Fitting an antibody to a HicB family antitoxin

The target is a type II toxin-antitoxin system HicB family antitoxin from Vagococcus fluvialis, possibly one domain of it: MELVEYVAVFQELNDQFYVFFPDLPGVETFGNSLVASKEEAEKILQDSIIDTSNIPVATNIGRFEELYPKDILSLVQAKI

The starting antibody Fv is: VH: EVQLVESGGGLVQPGGSLRLSCAASEFGFSIKAMSWVRQAPGKGLEWVSVIASEEKTLYADSVKGRFTISRDSSKNTLYLQMNSLRAEDTAVYYCARMEFEPTFAYWGQGTLVTVSS VL: DIQMTQPPSPLFASVGDRVTITCRASQSISDRLAWYQQKPGKAPKLLIYKTSNLASGVPSRFSGSGSETEFTLTISSLQPDDFATYYCQQSNSLPFTFGQGTKVEIK

In silico complex, binder last:
Amino acid sequence: MELVEYVAVFQELNDQFYVFFPDLPGVETFGNSLVASKEEAEKILQDSIIDTSNIPVATNIGRFEELYPKDILSLVQAKI
Amino acid sequence: EVQLVESGGGLVQPGGSLRLSCAASEFGFSIKAMSWVRQAPGKGLEWVSVIASEEKTLYADSVKGRFTISRDSSKNTLYLQMNSLRAEDTAVYYCARMEFEPTFAYWGQGTLVTVSS
Amino acid sequence: DIQMTQPPSPLFASVGDRVTITCRASQSISDRLAWYQQKPGKAPKLLIYKTSNLASGVPSRFSGSGSETEFTLTISSLQPDDFATYYCQQSNSLPFTFGQGTKVEIK
Repeated sequence: MELVEYVAVFQELNDQFYVFFPDLPGVETFGNSLVASKEEAEKILQDSIIDTSNIPVATNIGRFEELYPKDILSLVQAKI
Repeated sequence: EVQLVESGGGLVQPGGSLRLSCAASEFGFSIKAMSWVRQAPGKGLEWVSVIASEEKTLYADSVKGRFTISRDSSKNTLYLQMNSLRAEDTAVYYCARMEFEPTFAYWGQGTLVTVSS
Repeated sequence: DIQMTQPPSPLFASVGDRVTITCRASQSISDRLAWYQQKPGKAPKLLIYKTSNLASGVPSRFSGSGSETEFTLTISSLQPDDFATYYCQQSNSLPFTFGQGTKVEIK
């Protein structure tokens, strides 16, 4: 089983979490809690992998820590 | 590339209904976050609604209960169902594809909705 | 709602000028601010997101700075293509809100 990892960014937005993947433009959603949002991130990452021959290169988390220093970051895995 | 084309605007009386469509050319449309943003003639921009993955939706208070955002992934088409229209809903309606910390990265050319007696 | 305030329009400038457009938020929005350009009869175009990051294909003469409640868009050397209206937008809180726009006009 092959795995890929992408950084997900979690931003508190009022009483919800906005979740997006900087390396996967437009792959974004909302969750009612951080736990729910992490679950949603796993689902949408997996669903976003349509063409395994054209998978974007994952950026090292350190680059996104510089870009989103006040946001929660997590590595999220998907099967390919 | 992302191309967005709105349609369905027109003249409608107060209390009427109208459905806007936005055809998208983007691969993977079903999982992308999409918004409607409107601009009254000669005025600034106002966010209306967003639809994200898993059909999660949010609305501006001014349209909540009257407007419904939805999409048909098989047709790569975003919709805005507008009910109980008011004069203050008169605007050019843009569909937009969102990217990053929610910004509106790609926009269609807009469709005009006029609500007038 | 977070109110976004831009200075009175129009802002008059000549080709080659350094142009600075300001945007003030009614409360802290951290760095969650975007800038858009709009020309008459056209849709807005994203220029800058997260205060200072250029969107794809945007010329390097555009730059953004600021934090919390005060933000600026700078055009280092105004070109003929840059005469337009510029909007700021916050994405820190719902509803997402825009400034009223600053029109850059030829002097």

The site spans strands carrying Gln11, Tyr18, Phe20 and Glu28 through Phe30, helical residues Glu40, Ile44 and Asp47, and nearby loops. Numbering is sequential along each chain. Antibody residues are labelled heavy or light, and all others belong to the target. Every structure and binding effect here is computed rather than observed.

Does heavy F100M with light S30T hurt binding? No, predicted binding is essentially unchanged. Heavy Met100 keeps the Pro22 contact and backbone hydrogen bond to Glu28, but gives up Pro25. Light Ser30 only grazed Lys70, and threonine finds no steady partner. The starting design stays.

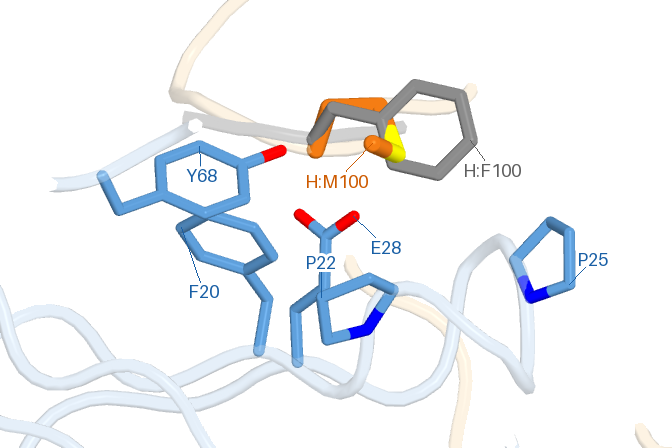
Heavy F100M near target Pro22, Pro25 and Glu28, with the old side chain gray, the new one orange and target residues blue. Throughout, dashed lines are the polar contacts of just the one model drawn; the text follows the consensus of the predictions, so the two can differ.

Does light D31N with light F96E at least match the starting design? No, it is predicted to fall short. Light position 31 has no steady contact either way. Light Phe96 rests against Leu13, which glutamate leaves, probably because a charge is a poor partner for leucine. Neither mutation is kept.

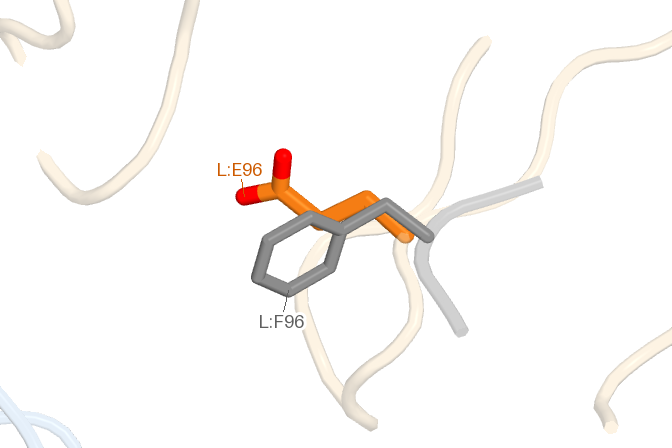
Light F96E, with the old binder laid onto the new pose and no target residue close enough to draw.

Does heavy E54G with heavy P102A outperform the starting design? Yes, in the prediction it does. Heavy Glu54 sat near Glu40 and Asp47, so glycine likely relieves repulsion between acids. Heavy Ala102 keeps the Tyr18 contact and adds backbone hydrogen bonds to Tyr18 and Glu28, perhaps helped by the amide hydrogen that proline lacks. Either mutation could be responsible, and both carry forward.

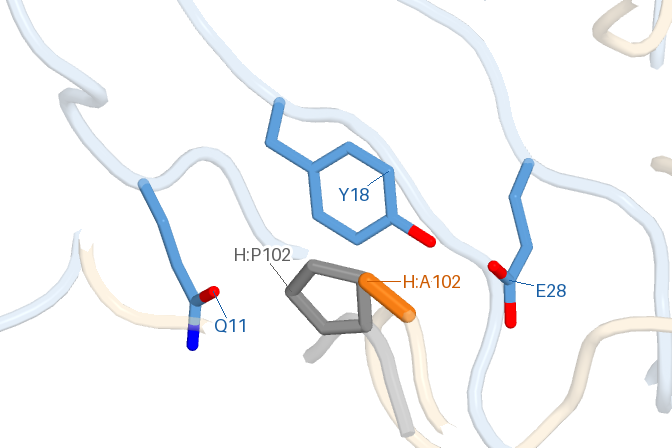
Heavy P102A near target Gln11, Tyr18 and Glu28.

Does heavy E101D with light S91G weaken binding? No, the computed result is about level. Heavy Glu101 hydrogen-bonded to Gln11 and Tyr68, which the shorter aspartate only brushes here. Light position 91 skims Leu13 before and after. New contacts elsewhere, including heavy Phe100 against Phe20, may compensate. The best design so far stands.

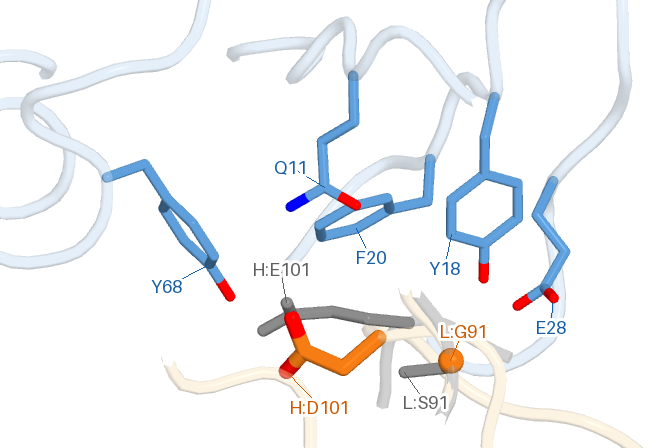
Heavy E101D and light S91G, with target Gln11, Tyr18, Phe20, Glu28 and Tyr68.

Can heavy F27I, R97A and M98L together keep pace with the best design so far? No, predicted binding drops. Heavy Phe27 lay against Ile50, and isoleucine loses that contact. Heavy Arg97 and Met98 had only glancing contacts around Gly26, so they might matter more for loop shape. The cause cannot be separated, and all three are dropped.

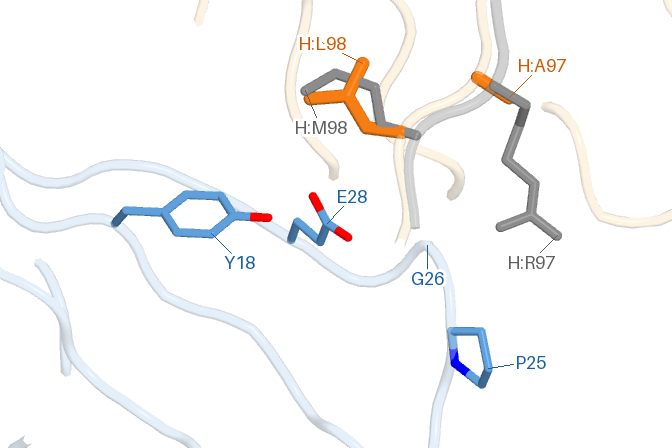
Heavy M98L and R97A near target Tyr18, Pro25, Gly26 and Glu28.

Is heavy I31G with heavy M98L and light K50L an improvement? No, it is predicted to be far worse. Heavy Ile31 nestled against Ile44, Asp47 and Ser48 on the helix, and glycine has no side chain to fill that space. Light Leu50 still meets Tyr68 but loses lysine's hydrogen bond to the Leu67 backbone. Heavy position 98 stays marginal. Both losses plausibly contribute, and nothing is kept.

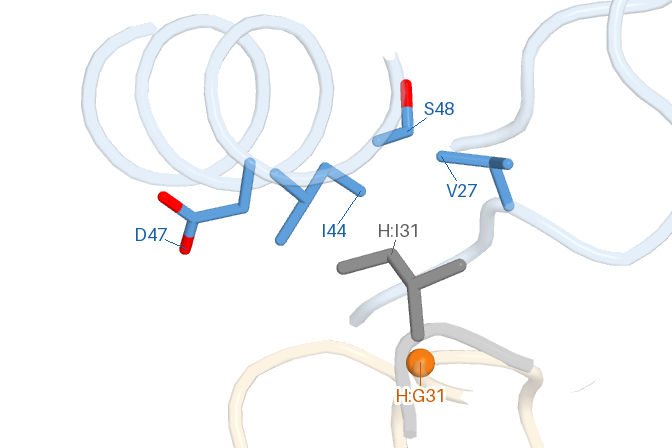
Heavy I31G near target Val27, Ile44, Asp47 and Ser48.

Does heavy K32S with heavy E101D and light N53I hurt binding? No, it is predicted to help. Heavy Ser32 hydrogen-bonds to the Gly26 backbone, where lysine reached that of Pro25. This time heavy Asp101 keeps the bonds to Gln11 and Tyr68, while light Ile53 just reaches Leu67. Nearby, heavy Ile31 pairs backbones with Glu28, and heavy Ser53 bonds to Thr29 and Glu40. The smaller serine may let the loops settle closer, though no mutation is isolated. All three carry forward.

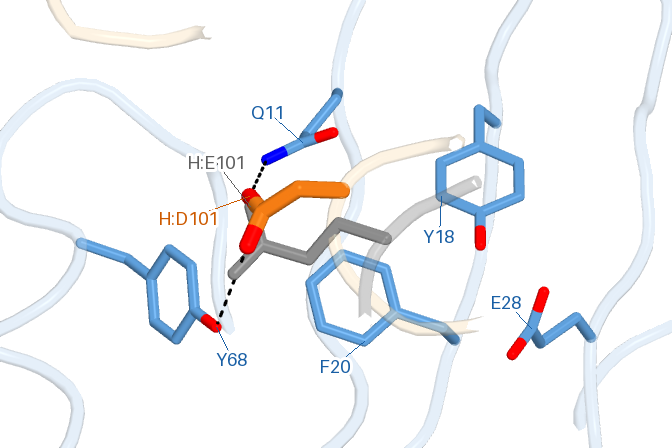
Heavy E101D near target Gln11, Tyr18, Phe20, Glu28 and Tyr68.

Does heavy G28N with heavy K56F meet the new bar? Yes, and it is predicted to surpass it. Heavy position 28 has no steady contact either way. Heavy Phe56 trades lysine's hydrogen bonds to Gln16 and Asn32 for a broad contact across Gln16, Phe30, Gly31 and Asn32. A flat ring seems well suited to this patch and is the likelier contributor. Both mutations stay.

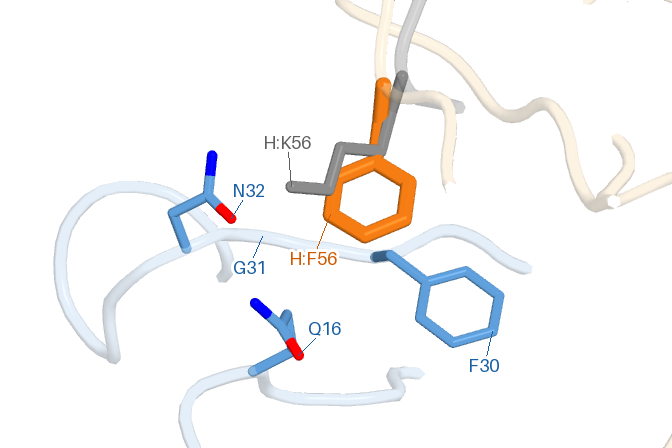
Heavy K56F near target Gln16, Phe30, Gly31 and Asn32.

Does heavy I31L with light F96Y beat the best design so far? No, it underperforms in the prediction. Heavy Leu31 makes the same contacts as isoleucine. Light Tyr96 keeps Leu13 but loses Phe30, and light Leu94 slips off Leu13. The added hydroxyl may disturb this hydrophobic cluster, so even a conservative change could carry a cost. The mutant is set aside.

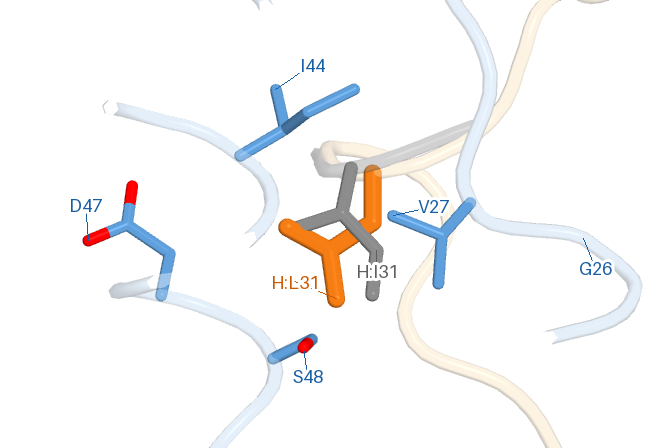
Heavy I31L near target Ile44, Asp47 and Ser48.

Does heavy F56D with heavy D101H hurt binding? Yes, predicted binding weakens. Heavy Asp56 retains only Phe30 from the patch the ring covered, and brings a charge beside it. Heavy His101 lies against Phe20 and bonds to Tyr68, but loses Gln11. Either loss could matter, and neither mutation is kept.

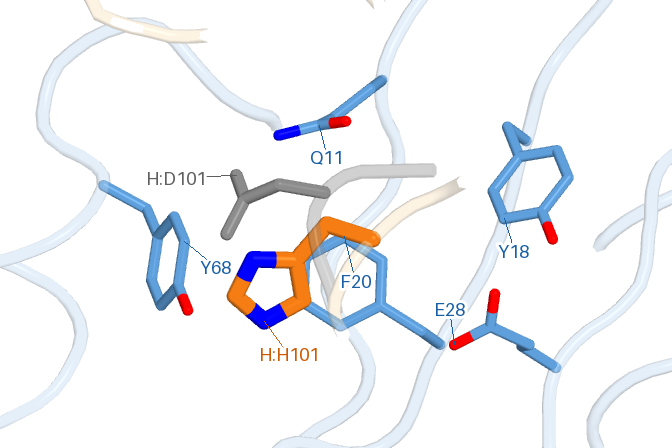
Heavy D101H near target Gln11, Phe20 and Tyr68.

Is heavy A52L with heavy D101W at least as good as the best design so far? No, it is computed to fall far short. Heavy position 52 shifts from Thr29 to Phe30, and heavy Trp101 replaces the hydrogen bonds to Gln11 and Tyr68 with bulk against them and Phe20. Heavy Ile31 and Ser32 lose their bonds to the target backbone, suggesting that larger side chains push the loops out of place. Both mutations are dropped.

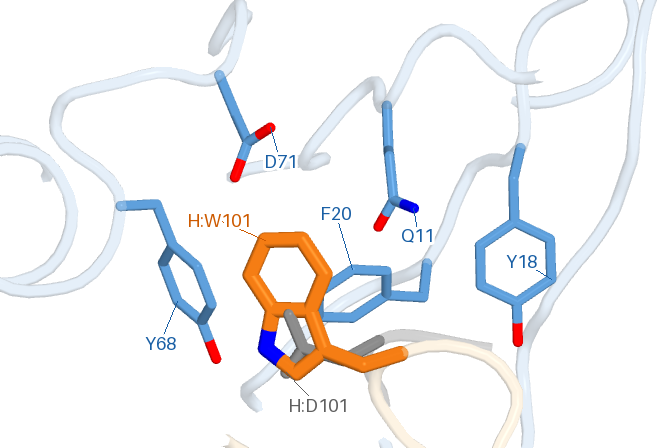
Heavy D101W near target Gln11, Phe20, Tyr68 and Asp71.

Does heavy N28R with light L94H outperform the best design so far? No, the two are predicted to be on par. Heavy Arg28 reaches Ile50 and the Asp47 backbone, where asparagine had no steady partner. Light His94 gives up leucine's contact with Leu13 for side-chain hydrogen bonds to Asn14 and Gln16. Gains and losses may cancel, and the design stays as it was.

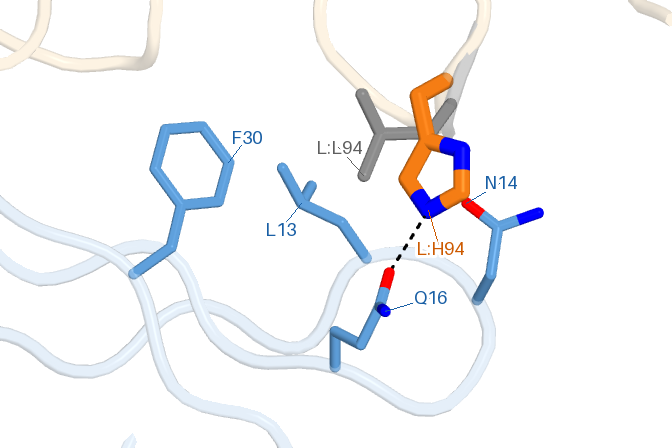
Light L94H near target Leu13, Asn14, Gln16 and Phe30.

Does heavy A33R with light R32N damage binding? Yes, severely in the prediction, and the mutant cannot be placed reliably on the target. Heavy Ala33 sat against Glu28 and Phe30, where arginine may not fit. Light Arg32 touched Gln11, bonded to the Glu12 backbone and formed a salt bridge with Asp71, which neutral asparagine cannot make. These explanations rest on the old contacts alone. Neither mutation is kept.

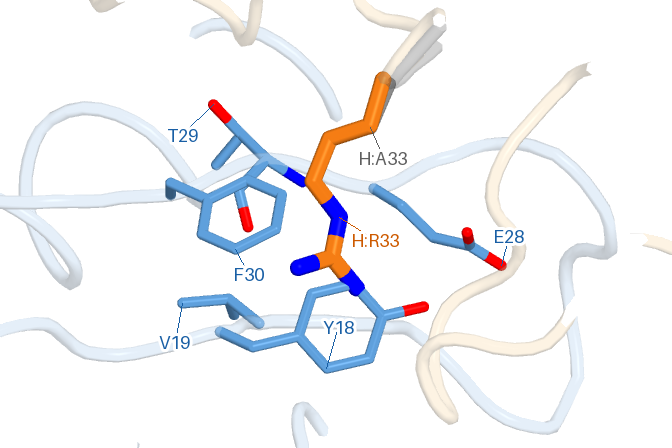
Heavy A33R, laid onto the earlier design's pose, near target Glu28, Thr29 and Phe30.

Can heavy S53L with heavy E99Y match the best design so far? No, predicted binding is far weaker. Heavy Leu53 touches Ile44 but loses serine's hydrogen bonds to Thr29 and Glu40. Heavy Tyr99 keeps the backbone bond to Tyr18 but not to Glu28, and heavy Ile31 also loses its pairing with Glu28. Added bulk appears to disrupt this network, and the mutant is dropped.

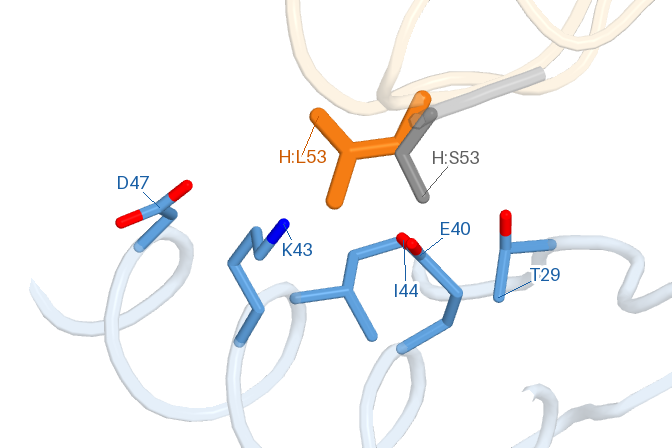
Heavy S53L near target Thr29, Glu40 and Ile44.

Is heavy D101K with light S93Y a step up? No, it is predicted to bind worse. Heavy Lys101 lies along Phe20 and Tyr68 without aspartate's hydrogen bonds to Gln11 and Tyr68, which is the likelier cause. Light position 93 only grazes Leu13 and Asn14 with either side chain. Neither mutation carries forward.

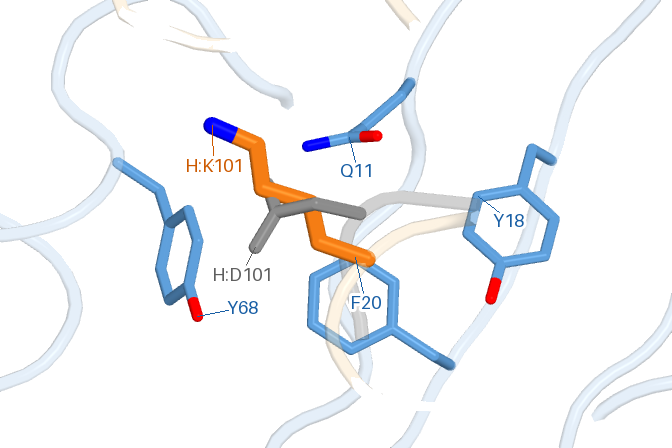
Heavy D101K near target Gln11, Phe20 and Tyr68.

The best design overall carries heavy G28N, K32S, E54G, K56F, E101D and P102A, plus light N53I. It is predicted to bind far better than the start, with a confidently modelled interface: VH: EVQLVESGGGLVQPGGSLRLSCAASEFNFSISAMSWVRQAPGKGLEWVSVIASGEFTLYADSVKGRFTISRDSSKNTLYLQMNSLRAEDTAVYYCARMEFDATFAYWGQGTLVTVSS VL: DIQMTQPPSPLFASVGDRVTITCRASQSISDRLAWYQQKPGKAPKLLIYKTSILASGVPSRFSGSGSETEFTLTISSLQPDDFATYYCQQSNSLPFTFGQGTKVEIK

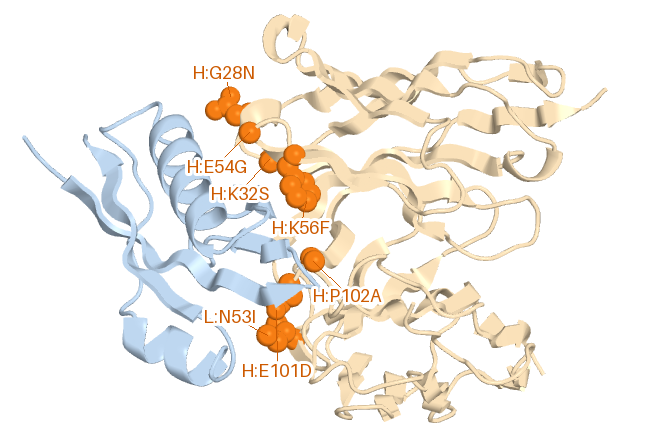
The final complex, with the target pale blue, the binder pale orange and side chains that differ from the start as orange spheres.

The predictions favor a binder that lies close along the target's stretch from Gly26 to Phe30, with hydrogen bonds from heavy positions 31, 32, 53, 99 and 100. That fit goes with small side chains: serine at heavy 32 and 53, alanine at heavy 33, 52 and 102, and glycine at heavy 54. Hydrophobic contacts come from heavy Ile31 on the helix, heavy Phe56 over Phe30 and light Phe96 against Leu13 and Phe30. On the polar side, the predictions favor aspartate or glutamate at heavy 101 for Gln11 and Tyr68, light Arg32 for Asp71 and light Lys50 for the Leu67 backbone.

They disfavor bulk at heavy 33, 52 and 53, glycine at heavy 31, and large or basic replacements at heavy 101. Acids also look unfavorable beside Glu40 and Asp47, or in place of the rings at heavy 56 and light 96. Because every mutant combines changes, each preference remains an inference.